Mutating a nanobody against sporulation protein YqfC

The target is sporulation protein YqfC from a Clostridiales bacterium: MNKKNDLKKDISDAFEIPKEIVLDMPFISLRGNNEAVVENYKGIIEYSSEKIRINTTIGILKFTGSKLAIKCIDLNNIIIIGCISQMEFL

The starting nanobody, numbered sequentially and not by an antibody scheme: QVQLQESGGGLVQPGGSLRLSCAASGLTSSINLTSWYRQAPGKERELVATTISGADYTQYADSVKGRFTISRDNAKNTVSLQMNSLKPEDTAVYYCNLRGVSDGESGNYWGQGTQVTVSS

A model of the two together, with the target as the first chain:
Amino acid sequence: MNKKNDLKKDISDAFEIPKEIVLDMPFISLRGNNEAVVENYKGIIEYSSEKIRINTTIGILKFTGSKLAIKCIDLNNIIIIGCISQMEFL
Amino acid sequence: QVQLQESGGGLVQPGGSLRLSCAASGLTSSINLTSWYRQAPGKERELVATTISGADYTQYADSVKGRFTISRDNAKNTVSLQMNSLKPEDTAVYYCNLRGVSDGESGNYWGQGTQVTVSS
Repeated sequence: MNKKNDLKKDISDAFEIPKEIVLDMPFISLRGNNEAVVENYKGIIEYSSEKIRINTTIGILKFTGSKLAIKCIDLNNIIIIGCISQMEFL
Repeated sequence: QVQLQESGGGLVQPGGSLRLSCAASGLTSSINLTSWYRQAPGKERELVATTISGADYTQYADSVKGRFTISRDNAKNTVSLQMNSLKPEDTAVYYCNLRGVSDGESGNYWGQGTQVTVSS
């Protein structure tokens, strides 16, 4: 690698995501396809046995599946249980 | 802008009852998450009960199950907490928390709190 390519990499690193945005990001943990923990959620937009939509700082997090339910909610966490077939950011 | 107004706190003897209310204005969504939290002096805020409007969901802390009942009045945009068989350890400031949408933007809203004191 020559020095010009190294400088382009250094410039790219200067555009890292600011720390305050990273601290607000949702953290999603999955245990198999039966349980999801969503940390740092903003709210609930849709709740049914087939679809749950959760608002986050980086977009709407959608779970699709069957027998979906919210097991537990606290200040920062939502725990989703059921048979999760799909998870996507919209 | 969502505004929350809590009411119904007060002083009551052990074994007595109180009904807290949380009235919301400024919501634009039919789905919202409404919770009651409480905080005693020197302790962390703890979840008491949760409901989701537009769904048949309730959640209670183990310490209040069978004694407290959360309910909704959708016509008045009001969530209530019926507190029966009150104990001194239920003494705390009770806060209404709502997560919903106002003017297309999700928000996390808190009331100012209402004091519940259970003493003999």

All structures and outcomes here are computed rather than measured, with each change in binding reflecting how a structure prediction model rates that variant's interface.

The first variant has histidine in place of Tyr57 in CDR2 and lysine in place of Arg99 in CDR3, two of the binding loops. By the model, it is less likely to bind than the starting design, which is kept. Of the target's Tyr47, Ile70 and Ile73, all touched by tyrosine, histidine reaches only Ile70. Lysine keeps arginine's hydrogen bond to the target backbone at Leu75 but loses the one at Tyr41. Either loss could outweigh the packing gained elsewhere.

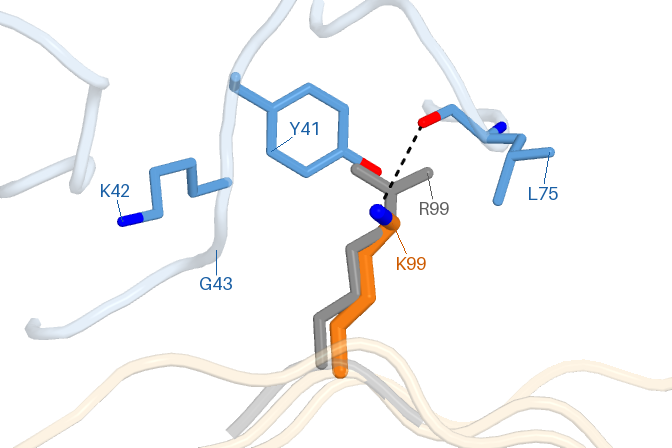
Lysine (orange) in place of Arg99 (gray), with target Tyr41, Lys42, Gly43 and Leu75 (blue). Only one of the repeated predictions is pictured each time, with dashes for its possible hydrogen bonds; some don't hold up in repeat predictions, and the text doesn't count them.

With asparagine in place of Tyr57 and alanine in place of Gly107 in CDR3, predicted binding becomes far less likely. The model cannot place this variant reliably, so its contacts are unknown. Gly107 only grazes target Lys42, which makes the lost aromatic ring the likelier cause.

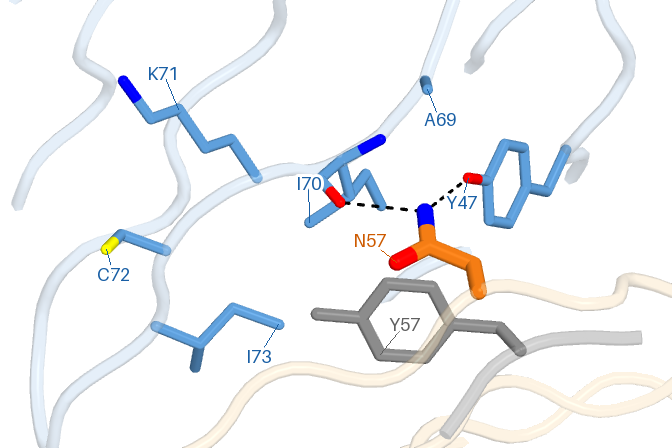
Asparagine in place of Tyr57, with target Tyr47, Ile70 and Ile73.

Tyrosine in place of Asn32 in CDR1, together with phenylalanine in place of Tyr57, leaves the modelled chance of binding about the same. Tyr32 adds only a faint touch on target Ile44. Phenylalanine loses target Tyr47 but still covers Ile70 and Ile73, suggesting that the ring matters more than its hydroxyl.

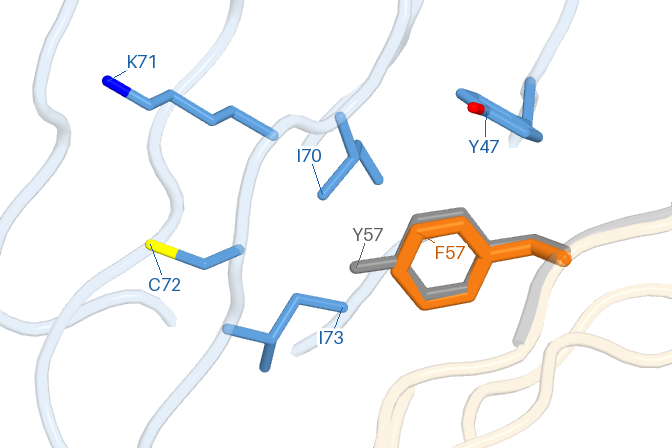
Phenylalanine in place of Tyr57, with target Tyr47, Ile70 and Ile73.

The next variant carries glutamine in place of Leu33 in CDR1, with asparagine in place of Ala55 and glycine in place of Tyr57 in CDR2. The model finds it far less likely to bind and settles on no clear arrangement. The original side chains cover the target's Tyr41, Ile44, Tyr47, Ile70 and Ile73, a largely hydrophobic surface that amides and glycine probably suit poorly.

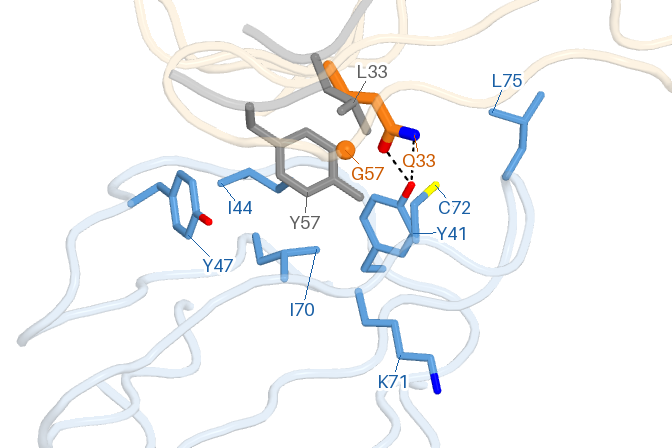
Glutamine in place of Leu33 and glycine in place of Tyr57, with target Tyr41, Ile44, Tyr47 and Ile70.

Leucine in place of Ile31 in CDR1 makes predicted binding neither more nor less likely. Both isomers rest against target Ile44 and Ile45, which seem to accept either shape. The starting nanobody remains the best design so far.

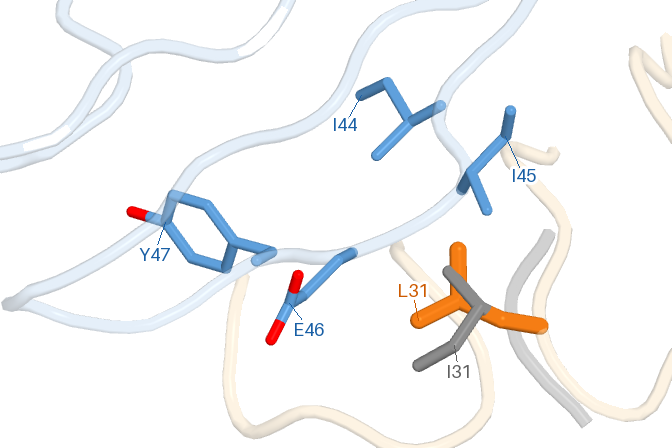
Leucine in place of Ile31, with target Ile44 through Tyr47.

Tryptophan in place of Ala55, valine in place of Tyr57 and tryptophan in place of Arg99 give a variant far less likely to bind, by the model. No dependable complex emerges. Crowding by the tryptophans, loss of the ring at 57 and loss of arginine's hydrogen bonds are all possible causes.

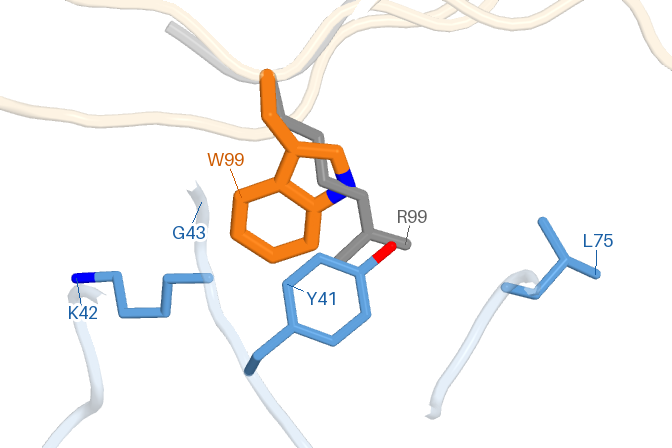
Tryptophan in place of Arg99, overlaid on the earlier design's pose, with target Tyr41, Gly43 and Leu75.

In CDR3, asparagine in place of both Arg99 and Ser106 makes the nanobody more likely to bind, by the model. Position 99 trades hydrogen bonds to the target backbone at Tyr41 and Leu75 for one at Lys42. Asn106 keeps serine's hydrogen bond to target Asn55 and also leans against Lys42. Short amides may fit this polar edge better, though neither can be credited alone. This becomes the best design so far.

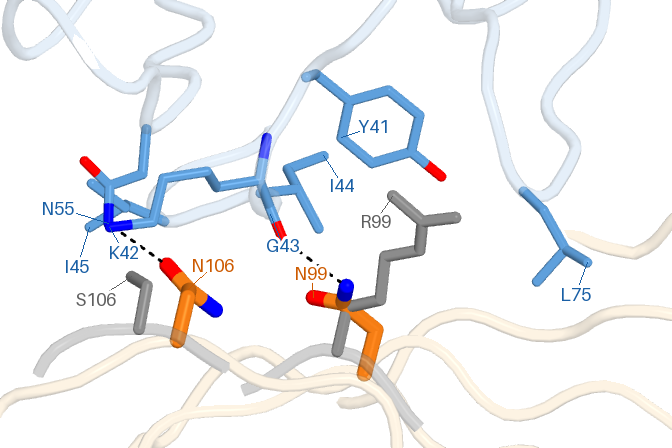
Asparagine in place of Arg99 and Ser106, with target Tyr41, Lys42, Asn55 and Leu75.

On that background, proline in place of Ile52 in CDR2 and aspartate in place of Asn97 in CDR3 make predicted binding far less likely, with no reliable placement. Ile52 ordinarily meets target Tyr47, and Asn97 brushes target Leu75. Proline may distort the loop, while aspartate would bring a charge beside a hydrophobic residue.

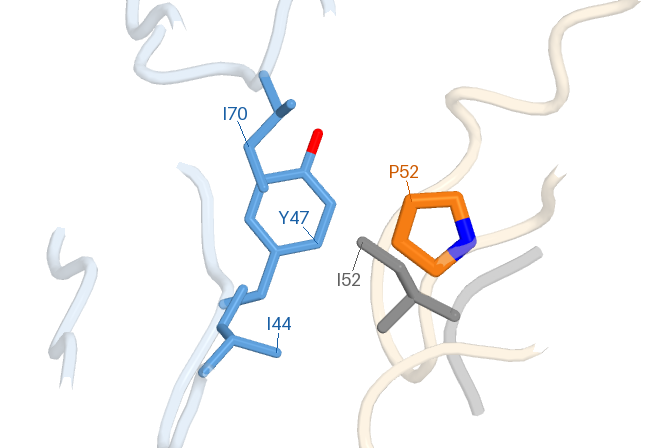
Proline in place of Ile52, overlaid on the earlier design's pose, with target Ile44, Tyr47 and Ile70.

Another variant combines isoleucine in place of Leu33, phenylalanine in place of Tyr57 and asparagine in place of Ser102 in CDR3. The model rates it more likely to bind, and all three mutations carry forward. Leu33 by now contacts only target Ile73, whereas isoleucine also reaches Tyr41 and Ile44. Phe57 again gives up target Tyr47, and position 102 makes no lasting contact in either form. Broader packing at 33 is a plausible explanation, but it is not isolated.

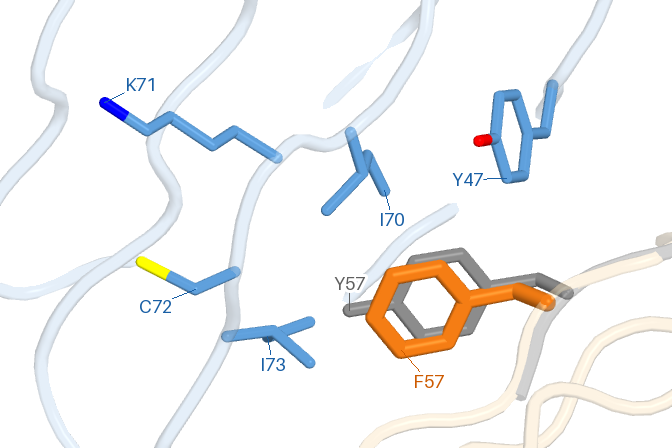
Phenylalanine in place of Tyr57, with target Tyr47 and Ile70 through Ile73.

With leucine in place of Ile52 and arginine in place of Gln59, both in CDR2, the nanobody is far less likely to bind in the model. Leucine keeps target Tyr47 and adds Ile44. Glutamine lies against target Cys72 and hydrogen-bonds to the backbone of Ile73, while arginine bonds to the backbone of Ile70 and Lys71 instead. The precise attachment point on this strand may matter.

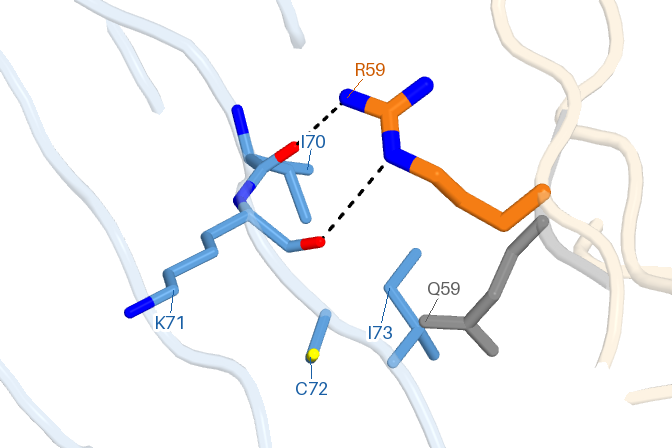
Arginine in place of Gln59, with target Ile70 through Ile73.

Tryptophan in place of Phe57, lysine in place of Gln59 and aspartate in place of Asn97 make modelled binding far less likely and leave the complex uncertain. A larger ring and new charges could disturb the fit along target Ile70 to Leu75, but their effects cannot be separated.

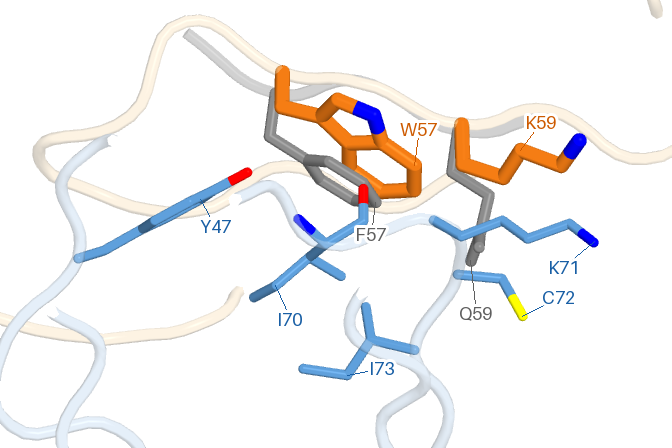
Tryptophan in place of Phe57 and lysine in place of Gln59, overlaid on the earlier design's pose, with target Ile70 through Ile73.

Valine in place of Asn97, on its own, gives a variant more likely to bind by the model, and it becomes the best design so far. Both residues only skim target Leu75, so direct contacts do not explain the gain, although a nonpolar group may suit that neighbourhood. Elsewhere, binder Ile31 gains target Tyr47, and binder Glu105 loses a salt bridge to target Lys42.

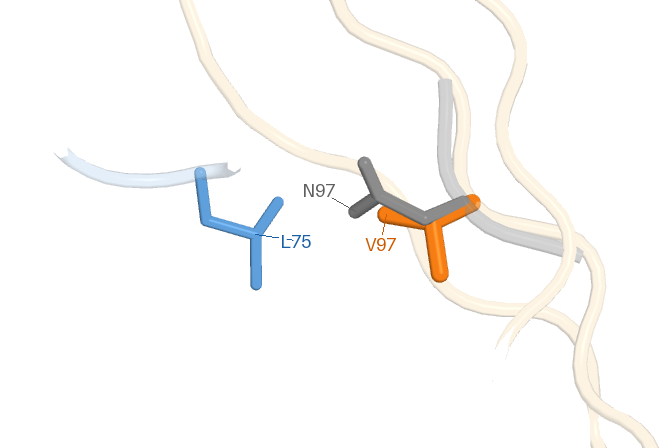
Valine in place of Asn97, with the old binder overlaid on the new pose beside target Leu75.

Glycine in place of Ser29 and valine in place of Ile33, both in CDR1, lower the predicted likelihood of binding. Position 29 has no stable contact either way. The shorter valine keeps target Ile44 and Ile73 but misses Tyr41, and binder Ile31 loses target Tyr47. Thinner packing may be responsible, though glycine could also loosen the loop.

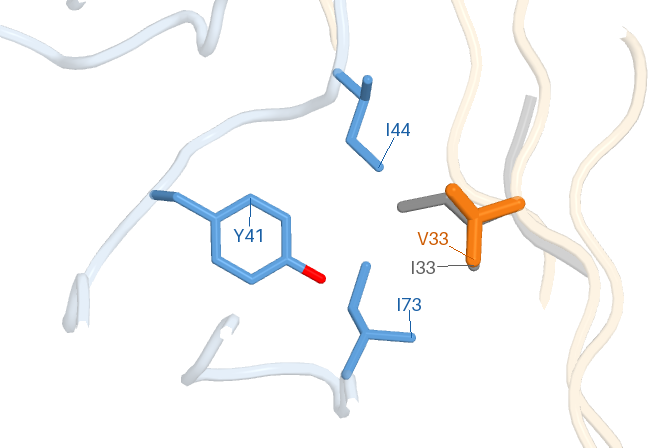
Valine in place of Ile33, with target Tyr41, Ile44 and Ile73.

Tyrosine in place of Phe57, arginine in place of Asn99 and serine in place of Asn106 restore three starting residues. The variant is far less likely to bind, by the model. Yet tyrosine regains target Tyr47, arginine bonds again to target Tyr41 and Leu75, and serine bonds to target Lys42 and Asn55. These contacts do not explain the drop, a reminder that more contacts need not mean a better design.

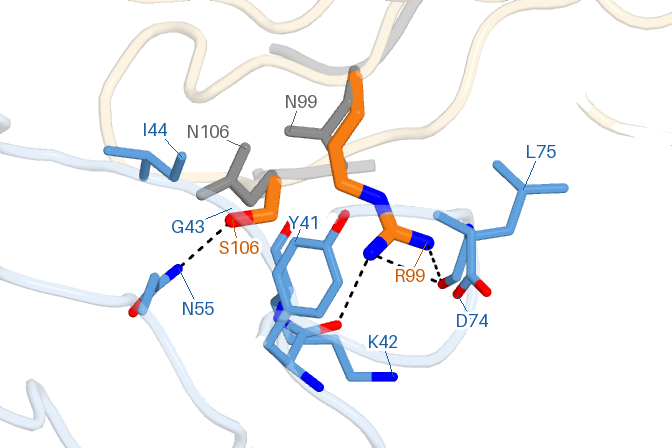
Arginine in place of Asn99 and serine in place of Asn106, with target Tyr41, Lys42, Asn55 and Leu75.

With phenylalanine in place of Ile33 and isoleucine in place of Phe57, the model judges binding far less likely. Position 33 exchanges target Ile44 for Leu75, and position 57 leaves target Ile70 and Ile73 for Tyr47, with binder Ile52 taking over the vacated patch. Both positions remain hydrophobic, so shape appears to matter as well.

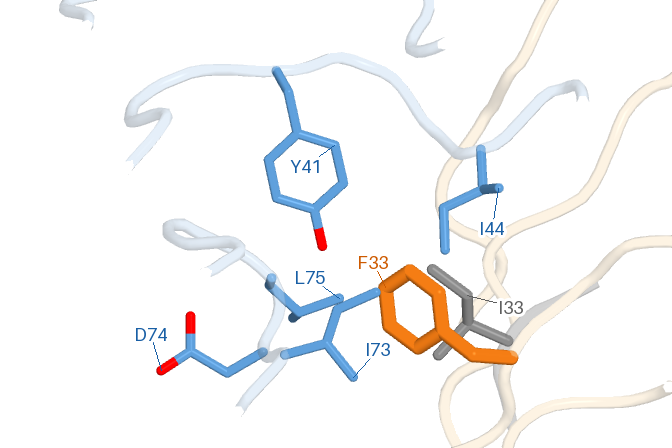
Phenylalanine in place of Ile33, with target Tyr41, Ile44, Ile73 and Leu75.

A variant with glycine in place of Ile52, alanine in place of Val97 and serine in place of Asn106 is far less likely to bind by the model, which finds no convincing arrangement. All three side chains shrink. Asn106 engages target Lys42 and Asn55 directly, while Ile52 and Val97 touch the target only lightly and may instead support the binder's loops.

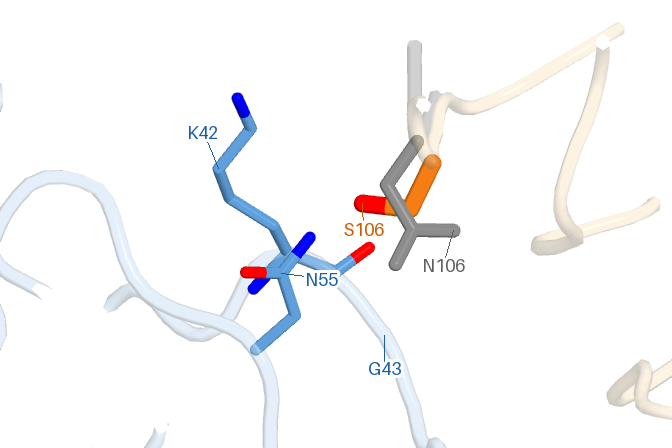
Serine in place of Asn106, overlaid on the earlier design's pose, with target Lys42, Gly43 and Asn55.

Valine in place of Ile31 makes binding less likely in the prediction. Isoleucine spans target Ile44, Glu46 and Tyr47, whereas valine, one carbon smaller, meets Ile44 and Ile45. The extra reach seems useful.

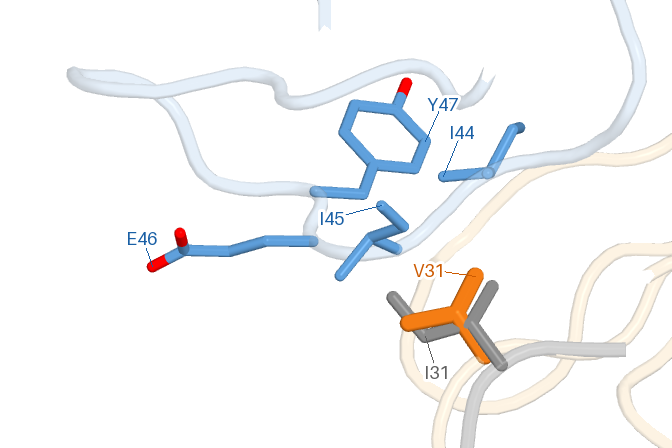
Valine in place of Ile31, with target Ile44 through Tyr47.

Proline in place of Ile33 leaves the nanobody far less likely to bind, by the model. Like valine, it keeps target Ile44 and Ile73 and loses Tyr41. The larger penalty, despite new CDR3 contacts with target Leu75, may come from proline's constrained backbone and missing amide hydrogen.

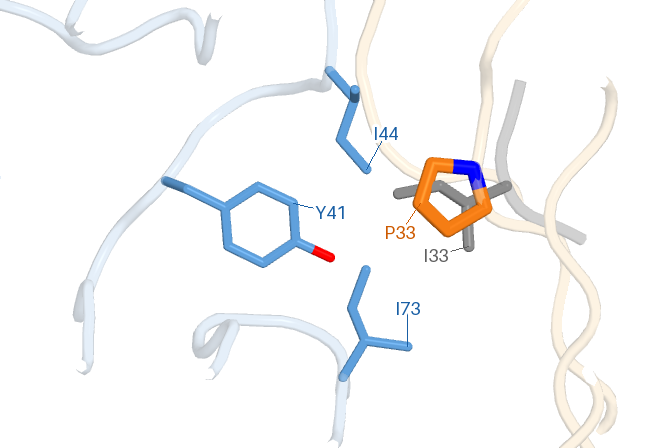
Proline in place of Ile33, with target Tyr41, Ile44 and Ile73.

The best design overall differs from the start by carrying Ile33, Phe57, Val97, Asn99, Asn102 and Asn106. By the model, it is far more likely to bind than the starting nanobody, and its interface is confidently predicted.

Its sequence: QVQLQESGGGLVQPGGSLRLSCAASGLTSSINITSWYRQAPGKERELVATTISGADFTQYADSVKGRFTISRDNAKNTVSLQMNSLKPEDTAVYYCVLNGVNDGENGNYWGQGTQVTVSS

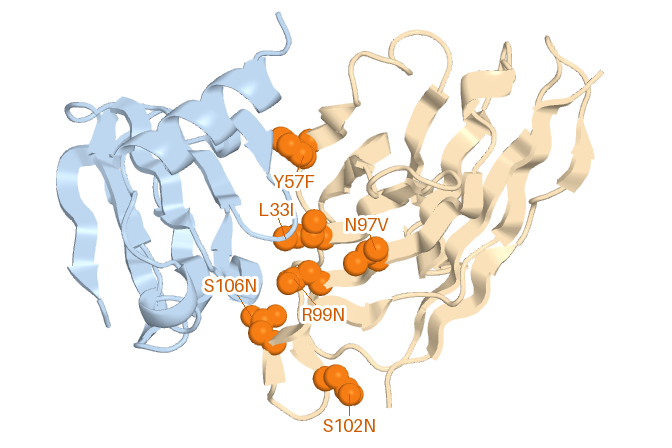
The final complex, with the target pale blue, the binder pale orange and side chains that differ from the start as orange spheres.

The predictions favor a binder that covers YqfC's hydrophobic strands with closely fitting side chains. Isoleucine at 33 bridges target Tyr41, Ile44 and Ile73, a phenyl ring at 57 covers target Ile70 and Ile73, and an aliphatic residue larger than valine at 31 lies along target Ile44. Binder Ala55 meets target Tyr47, while binder Tyr37, Asn108 and Trp110 gather around target Leu75, with valine preferred nearby at 97. The favored polar contacts come from neutral side chains: binder Tyr37, Gln59 and Asn99 bond to the target backbone at Leu75, Ile73 and Lys42 respectively, and binder Asn106 bonds to target Asn55.

The predictions argue most directly against valine at 31 and proline at 33. Combined mutations also caution against a smaller, aromatic or polar residue at 33, a nonaromatic residue at 57, glycine or proline at 52, and charged side chains at 59, 97 or 99.